Client: The target is a GNAT family N-acetyltransferase from Alteromonadales.

Target sequence: MKTISPSVATYNELRKKVGWGNTSPEQAKTALNNSLFHVIAISNEEVIGMARVIGDGAMFFYIQDLVVDPSFQRKGVGGMLMQKIESYLVKSALPGVTIGLLSAKGKENFYQRYGYNVRDGSLLGLGMCKFIE

Starting nanobody: QVQLVESGGGMVQPGGSLRLSCAASGFIFDDSVTSWVRRAPGKGPEWVSTIIQDIGLISYADSVKGRFTISRDNAKNTLYLQMNSLKPEDTALYYCATYDPDDEDEKDHWGQGTQVTVSS

Structure prediction before any mutation:
Amino acid sequence: MKTISPSVATYNELRKKVGWGNTSPEQAKTALNNSLFHVIAISNEEVIGMARVIGDGAMFFYIQDLVVDPSFQRKGVGGMLMQKIESYLVKSALPGVTIGLLSAKGKENFYQRYGYNVRDGSLLGLGMCKFIE
Amino acid sequence: QVQLVESGGGMVQPGGSLRLSCAASGFIFDDSVTSWVRRAPGKGPEWVSTIIQDIGLISYADSVKGRFTISRDNAKNTLYLQMNSLKPEDTALYYCATYDPDDEDEKDHWGQGTQVTVSS
């Protein structure tokens, strides 16, 4: 485990392996440079997983790009990435901060283990997103 | 039934060393993800280290990195934590924990814990 950014090439390769479309090298570089925190999982000199935190560093943090190579899924790698993310957030997110994420379908229970609440529309509104074409 | 039994705790002076053990039974140890977690007096649980043996992946909390070493002996169903350069802030009840990464039911299994006390 290393708390460093993946390269642009590695970032795009991992996203491609899980079906998350292509991102231009320039957009990927900007995204990685603007992140607050990075973690990568390395096995046999290969990057097999990554995650990052974006936000303003003060009031709002967002967990993004938690990705594990399909060949290494369901072995606990995602949990190790998340443990590093949570350790960073414990140090960085003061009381009153909001930490957000959008879960992949069927992975809500994974994030609930770390105290993240599903917004089902009963007390707070649903999560909202827009895809730019 | 799952059982996790920690041992090896005790009192030690700052700068000292201890080796914790966790004996596991009642589940398939080789397929499990295993961790050490500690609880200091008056504080909530703090993750210490995790190992996924079959892919050689190990992670540590920043507060223990370089001082603590996690390892497993799958033939003995035992998880270890070698603790070196111990500090007073390492004083805590240390638990081993395990979960099946294929089971999203989120019921981790925990031992009773072993006390580590670091004081002069």
């Amino acid at each position: 485990m290393k708390t460093i950014s993946p390269s642009v090439a590695t970032y795009n390769e991992l996203r491609k392996k899980v079906g998350w479309g292509n991102t231009s090298p320039e957009q990927a570089k900007t995204a990685l440079n603007n992140s607050l925190f990075h973690v990568i999982a390395i096995s046999n000199e290969e990057v097999i997983g990554m995650a990052r935190v974006i936000g303003d560093g003060a009031m709002f943090f967002y967990i993004q790009d938690l990705v594990v190579d399909p060949s290494f899924q369901r072995k606990g790698v995602g949990g190790m990435l998340m443990q590093k993310i949570e350790s960073y957030l414990v140090k960085s997110a003061l009381p009153g901060v909001t930490i957000g994420l959008l879960s992949a379908k069927g992975k809500e229970n994974f994030y609930q283990r770390y105290g993240y609440n599903v917004r089902d529309g009963s007390l707070l509104g649903l999560g909202m997103c827009k895809f730019i074409e | 039934q799952v059982q996790l039994v920690e041992s090896g705790g005790g009192m030690v002076q700052p700068g000292g060393s201890l080796r914790l053990s966790c004996a596991a039974s009642g589940f398939i140890f080789d397929d499990s993800v295993t961790s050490w977690v500690r609880r200091a007096p008056g504080k909530g649980p703090e993750w210490v280290s995790t190992i996924i043996q079959d892919i050689g992946l190990i992670s540590y909390a920043d507060s223990v990195k370089g001082r603590f070493t996690i390892s497993r002996d799958n033939a003995k169903n035992t998880l270890y934590l070698q603790m070196n350069s111990l500090k007073p802030e390492d004083t805590a009840l240390y638990y081993c924990a395990t979960y099946d990464p294929d089971d999203e039911d989120e019921k981790d299994h925990w031992g009773q814990g072993t006390q580590v006390t670091v004081s002069s």

Consultant: Every structure and binding outcome here is computed, and none is measured.

Client: For the first round, does E104D/E106D/D108E improve the binder's affinity?

Consultant: No, predicted affinity drops. In the starting binder's CDR3, E104 forms a salt bridge with target K107 and D108 with target R113, while E106 has no stable partner. The substitutions keep each charge but alter its reach. The variant cannot be placed reliably on the target, so the cause is unclear. The starting design remains our reference, the best so far.

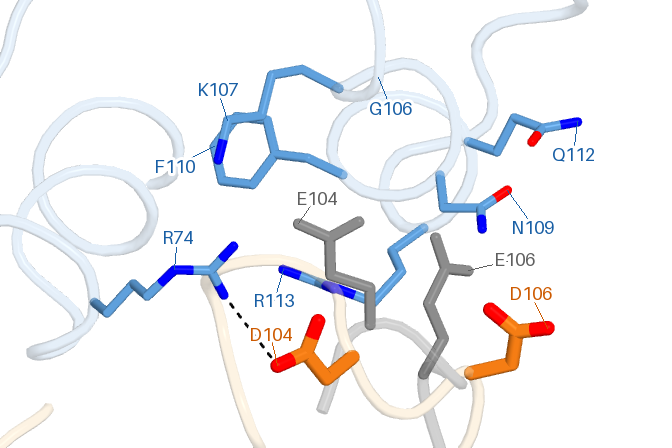
E104D and E106D are shown near target R74, K107 and R113, with old side chains gray, new ones orange and target residues blue. Throughout, dashed lines are the polar contacts of just the one model drawn; only those that persist from model to model count as bonds in the text.

Client: Should I expect S59L/P101N/E106D to boost binding?

Consultant: No, expect a steep decline. In the reference, CDR2's S59 rests against target M1 and M80, and CDR3's P101 against target R74 and K75. Leucine adds bulk and asparagine frees a backbone that proline restrains. Either might disturb the fit, but with E106 also shortened and no dependable model of the complex, I can't single out a cause.

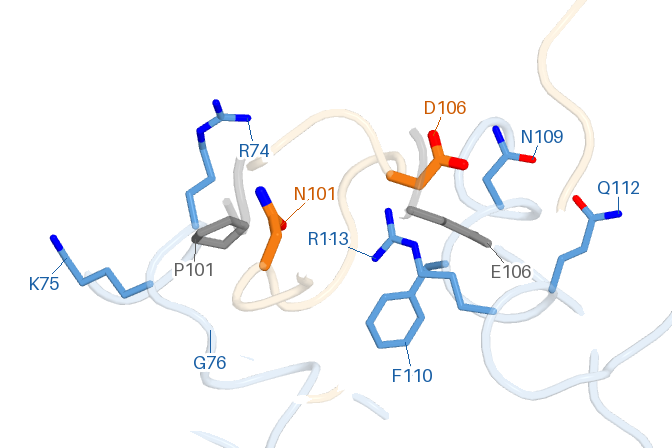
P101N and E106D appear with target R74, K75, G76 and R113.

Client: Where does I55L stand relative to the reference?

Consultant: Ahead of it in predicted binding, so L55 carries forward. Like isoleucine, leucine at this CDR2 position lies against target F72 and K75 and has a backbone hydrogen bond to target S43. Its different branching may suit that surface in this design, but the contacts don't explain the gain. The binder actually loses W47's hydrogen bond to target Q83, D54's salt bridge to target K75 and L57's contact with target M1.

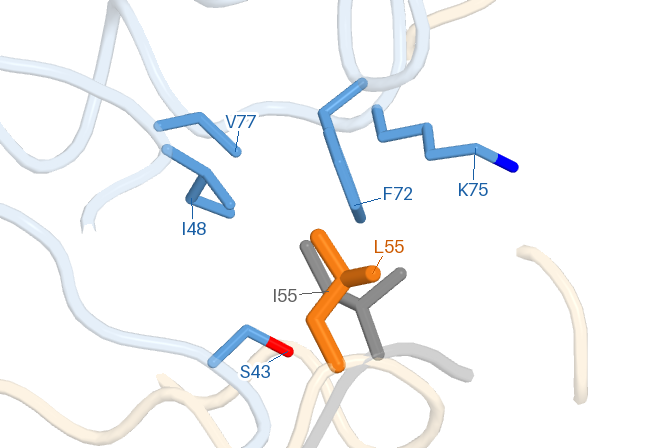
I55L is shown among target S43, F72 and K75.

Client: What is the expected effect of E106K?

Consultant: Essentially none is expected, and the reference stays. This CDR3 position has no lasting target contact with either charge, which may be why the reversal is tolerated. Nearby, binder D102 gains packing against target R74, while binder E104 loses its salt bridge to target K107.

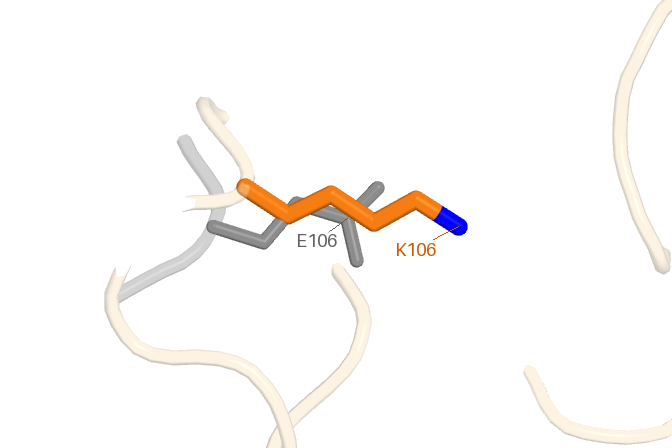
E106K is shown with no target residue close enough to draw.

Client: Does P101V hurt binding?

Consultant: Yes, it is predicted to hurt. Valine keeps proline's contacts with target R74 and K75 and even adds a backbone hydrogen bond to that arginine, but binder E104 loses its bridge to target K107. My inference is that proline's ring holds CDR3 in a useful shape, which an extra hydrogen bond doesn't replace. P101 stays.

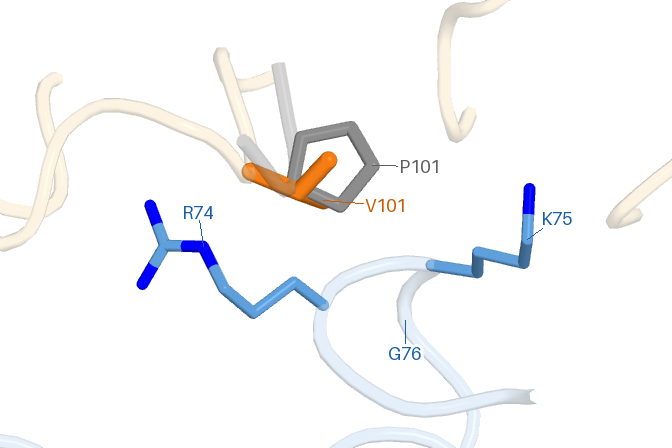
P101V sits beside target R74, K75 and G76.

Client: Does D54S/L55I/P101V improve affinity?

Consultant: No, computed affinity drops sharply, and no reliable binding arrangement emerges. D54S removes a negative charge that only grazes target K75, L55I reverses the earlier substitution beside target F72, and P101V again removes the ring next to target R74. The last two have each been the poorer choice in a single comparison, so the loss says little about serine.

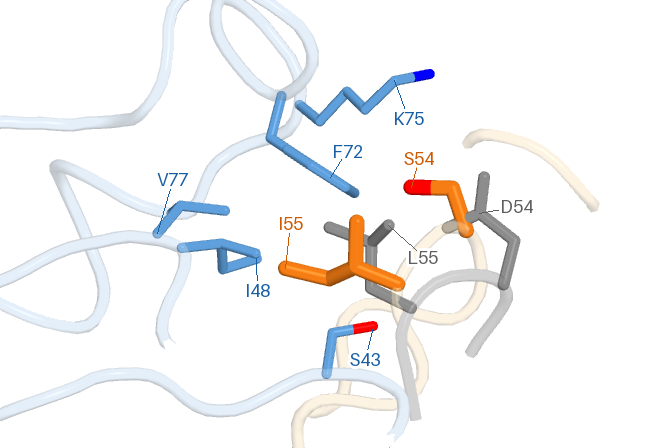
L55I and D54S are overlaid on the earlier design's pose near target S43, F72 and K75.

Client: Should I expect a boost from S59G/Y99F/D102L?

Consultant: No, expect a decline. Binder S59 packs against target M1, whereas glycine, lacking a side chain, only brushes target M1 and M80. In CDR3, positions 99 and 102 make marginal contact with target G76 and R74 respectively, before and after, though leucine gives up a charge suited to arginine. Binder L57 regains target M1, but T50 loses its hydrogen bond to target Q83 and P101 its packing against target R74. The three effects can't be separated, and none of the substitutions is kept.

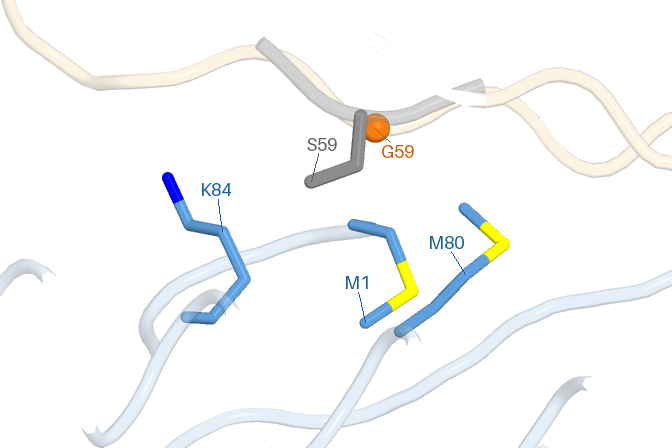
S59G is shown with target M1, M80 and K84.

Client: Where does T50I/L57W/I58F stand?

Consultant: Far behind the reference in predicted binding. All three lie in CDR2. T50 touches target M80 and hydrogen bonds to target Q83, L57 nestles against target A41, I42 and M80, and I58 skims target M1 and M80. Isoleucine lacks threonine's hydroxyl, and two aromatic side chains may overcrowd this hydrophobic patch. That is conjecture, since the variant's placement is uncertain.

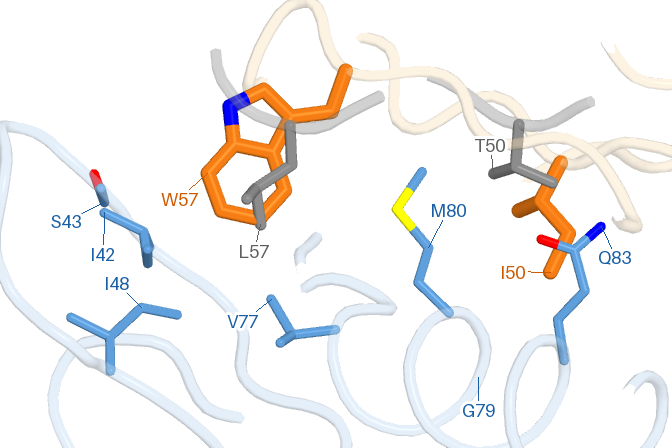
L57W and T50I appear with target I42, V77, M80 and Q83.

Client: In short, what should S32Y/E106K/D108E do to binding?

Consultant: It is expected to enhance binding, and it becomes the reference. The local contacts don't show why. CDR1 position 32 has no consistent target contact either way, K106 sits near the like-charged target R113, and E108 loses the salt bridge D108 makes to that arginine. Binder E104 also loses its bridge to target K107. However, binder L57 now packs against target M1, and binder I58 forms a backbone-to-backbone hydrogen bond with it. Better seating of CDR2 may outweigh the lost charge pairs, though no single substitution can take the credit.

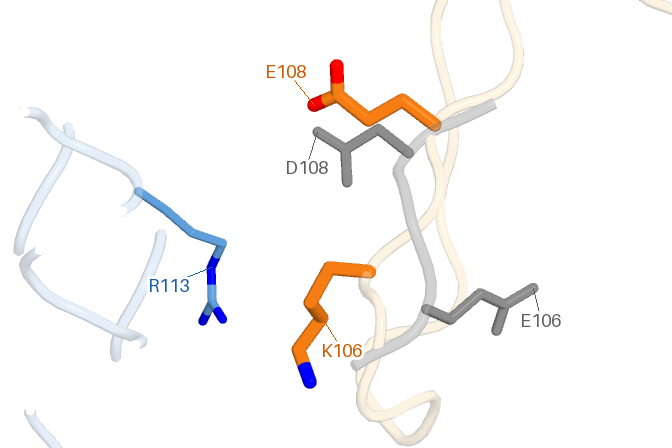
E106K and D108E are drawn with target R113.

Client: Does T50A/L55T/S59W hurt binding?

Consultant: Yes, the predicted damage is large. In the reference, T50 meets target M80, L55 meets target F72 and K75, and S59 meets target M1. Alanine and threonine offer less packing surface than the residues they replace, while tryptophan needs far more room. Any of these could unsettle CDR2, but there is no trustworthy pose to tell us which.

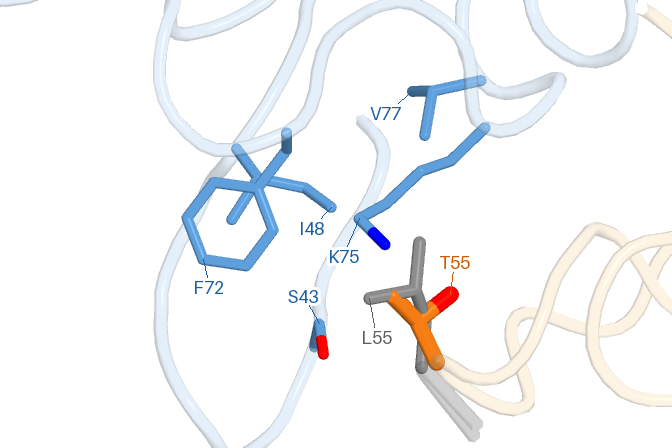
L55T is superimposed on the earlier design's pose beside target S43, F72 and K75.

Client: Does P101D improve affinity?

Consultant: No, modelled affinity drops. An acid might seem well matched to target R74 and K75, yet aspartate gives up proline's packing there and makes a backbone hydrogen bond to target R113. Binder S59 gains contact with target M80, but L57 loses target V77, and the backbone hydrogen bonds from I58 to target M1 and from D102 to target R74 disappear. As with valine, this suggests that proline supports the fit beyond its own contacts.

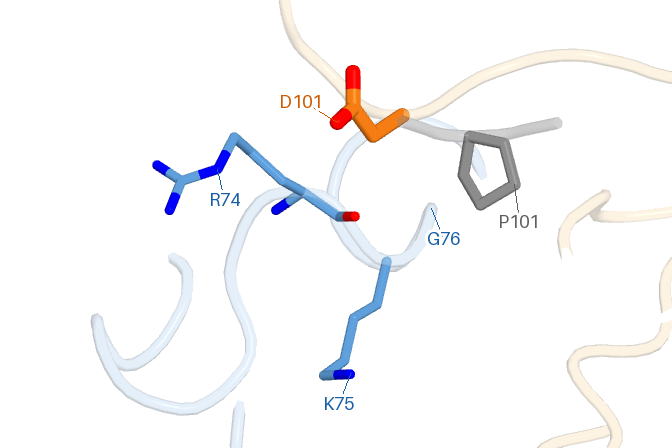
P101D is shown alongside target R74, K75 and G76.

Client: Should I expect L55F to boost binding?

Consultant: No, expect a large decline. Phenylalanine keeps the backbone hydrogen bond to target S43 and the packing against target F72 and K75, and reaches target V77 too. Those contacts don't account for the loss. The rigid ring may be too bulky to sit comfortably, even though it touches more of the target.

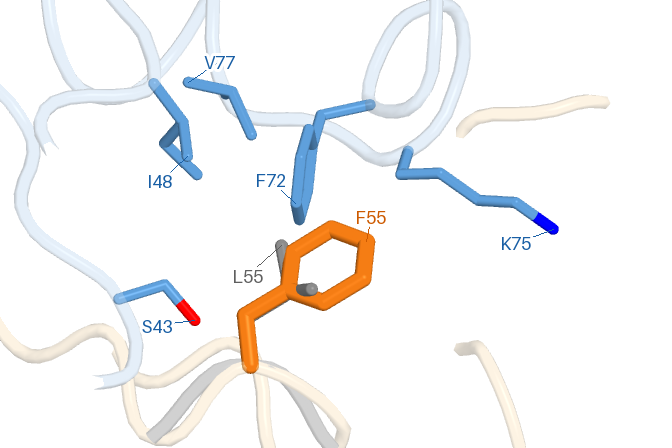
L55F appears among target S43, F72, K75 and V77.

Client: How does D102E compare with the reference?

Consultant: Level with it in predicted binding, so D102 stays. This CDR3 aspartate has both a salt bridge and a backbone hydrogen bond to target R74, while the longer glutamate hardly contacts it. Those interactions appear to be dispensable here.

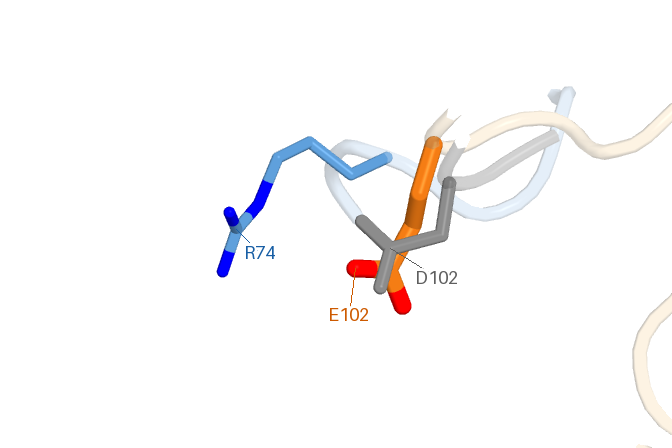
D102E is shown next to target R74.

Client: What effect do you expect from L55I/D102S/K106D?

Consultant: It is expected to diminish binding greatly. I55 still lies against target F72 and K75 but lacks the backbone hydrogen bond to target S43, and S102 loses both bonds to target R74. Binder L57 also loses target A41, and I58 its hydrogen bond to target M1. In return, D106, just brushing target N109, removes the like-charge pairing with target R113. Binder E108 bridges to that arginine, and I52 gains contact with target K75. I suspect the CDR2 losses outweigh these gains, but can't assign them to one substitution.

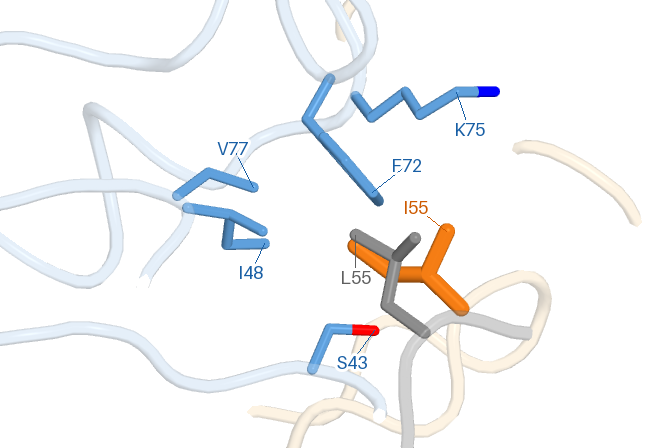
L55I is drawn with target S43, F72 and K75.

Client: Does D54E/E104D/K107R hurt binding?

Consultant: No, it is predicted to help, and all three join the reference. In CDR2, E54 preserves the salt bridge that D54 makes to target K75 in the preceding reference. In CDR3, E104 only grazes target R74 and R113, whereas the shorter D104 forms a salt bridge with target R74. Binder position 107 has no regular partner as lysine or arginine. The new bridge plausibly contributes, even though binder K106 now approaches the same positive charge. Still, E104D is never tested alone and also belongs to the first round's losing set.

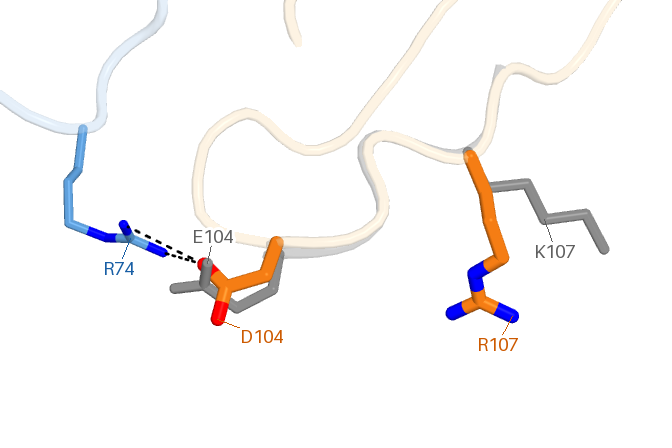
Binder substitutions E104D and K107R are shown with target R74.

Client: Does L55I alone improve affinity now?

Consultant: No, predicted affinity is about steady, and L55 stays. Isoleucine retains the backbone hydrogen bond to target S43 and the contact with target F72, but no longer packs against target K75. Leucine's earlier advantage therefore seems to depend on the surrounding sequence.

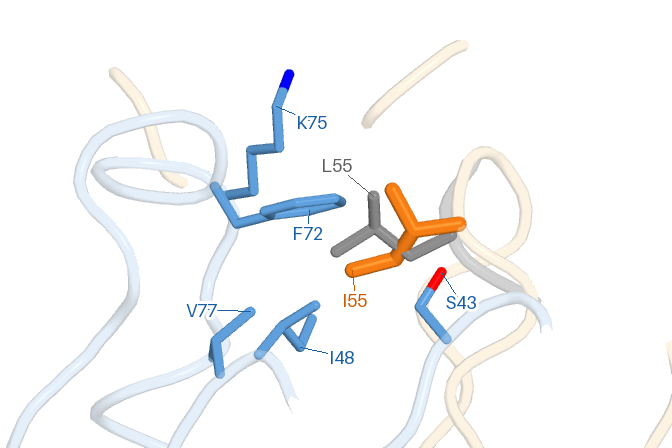
L55I appears near target S43, F72, K75 and V77.

Client: Which design is best overall?

Consultant: The current reference, carrying S32Y/D54E/I55L/E104D/E106K/K107R/D108E. It is predicted to bind far better than the start, and its interface is modelled with confidence.

Final sequence: QVQLVESGGGMVQPGGSLRLSCAASGFIFDDYVTSWVRRAPGKGPEWVSTIIQELGLISYADSVKGRFTISRDNAKNTLYLQMNSLKPEDTALYYCATYDPDDDDKREHWGQGTQVTVSS

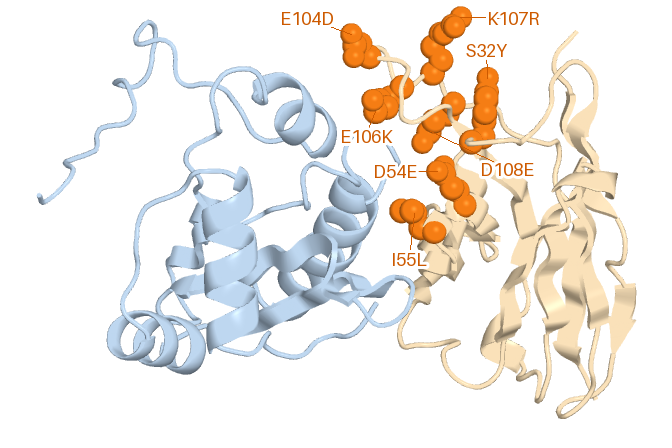
The whole final complex shows the target in pale blue and the binder in pale orange, with side chains that differ from the start as orange spheres.

Client: What does this target want from a binder?

Consultant: The predictions favor a CDR2 with medium-sized aliphatic side chains: I52 against target G76, V77 and M80, L57 against target M1, A41, V77 and M80, and leucine, or in some settings isoleucine, at 55 beside target F72. The binder's small T50 and S59 border this patch, and backbone hydrogen bonds join L55 to target S43 and I58 to target M1.

Around that core, they favor proline at binder position 101 and acids facing the target's basic residues: E54 by target K75, and D102 and D104 by target R74, with glutamate tolerated at 102. In the framework, W47 meets target Q83, Y60 meets target K84, and D62 pairs with target K84 and K91, although these positions, like I52, are never varied.

The predictions disfavor phenylalanine at 55 and replacing P101. Bulky residues at 57 to 59 also fare poorly, though only tried in combinations. An added contact or salt bridge is no guarantee of stronger predicted binding, so judge it by whether the rest of the interface holds.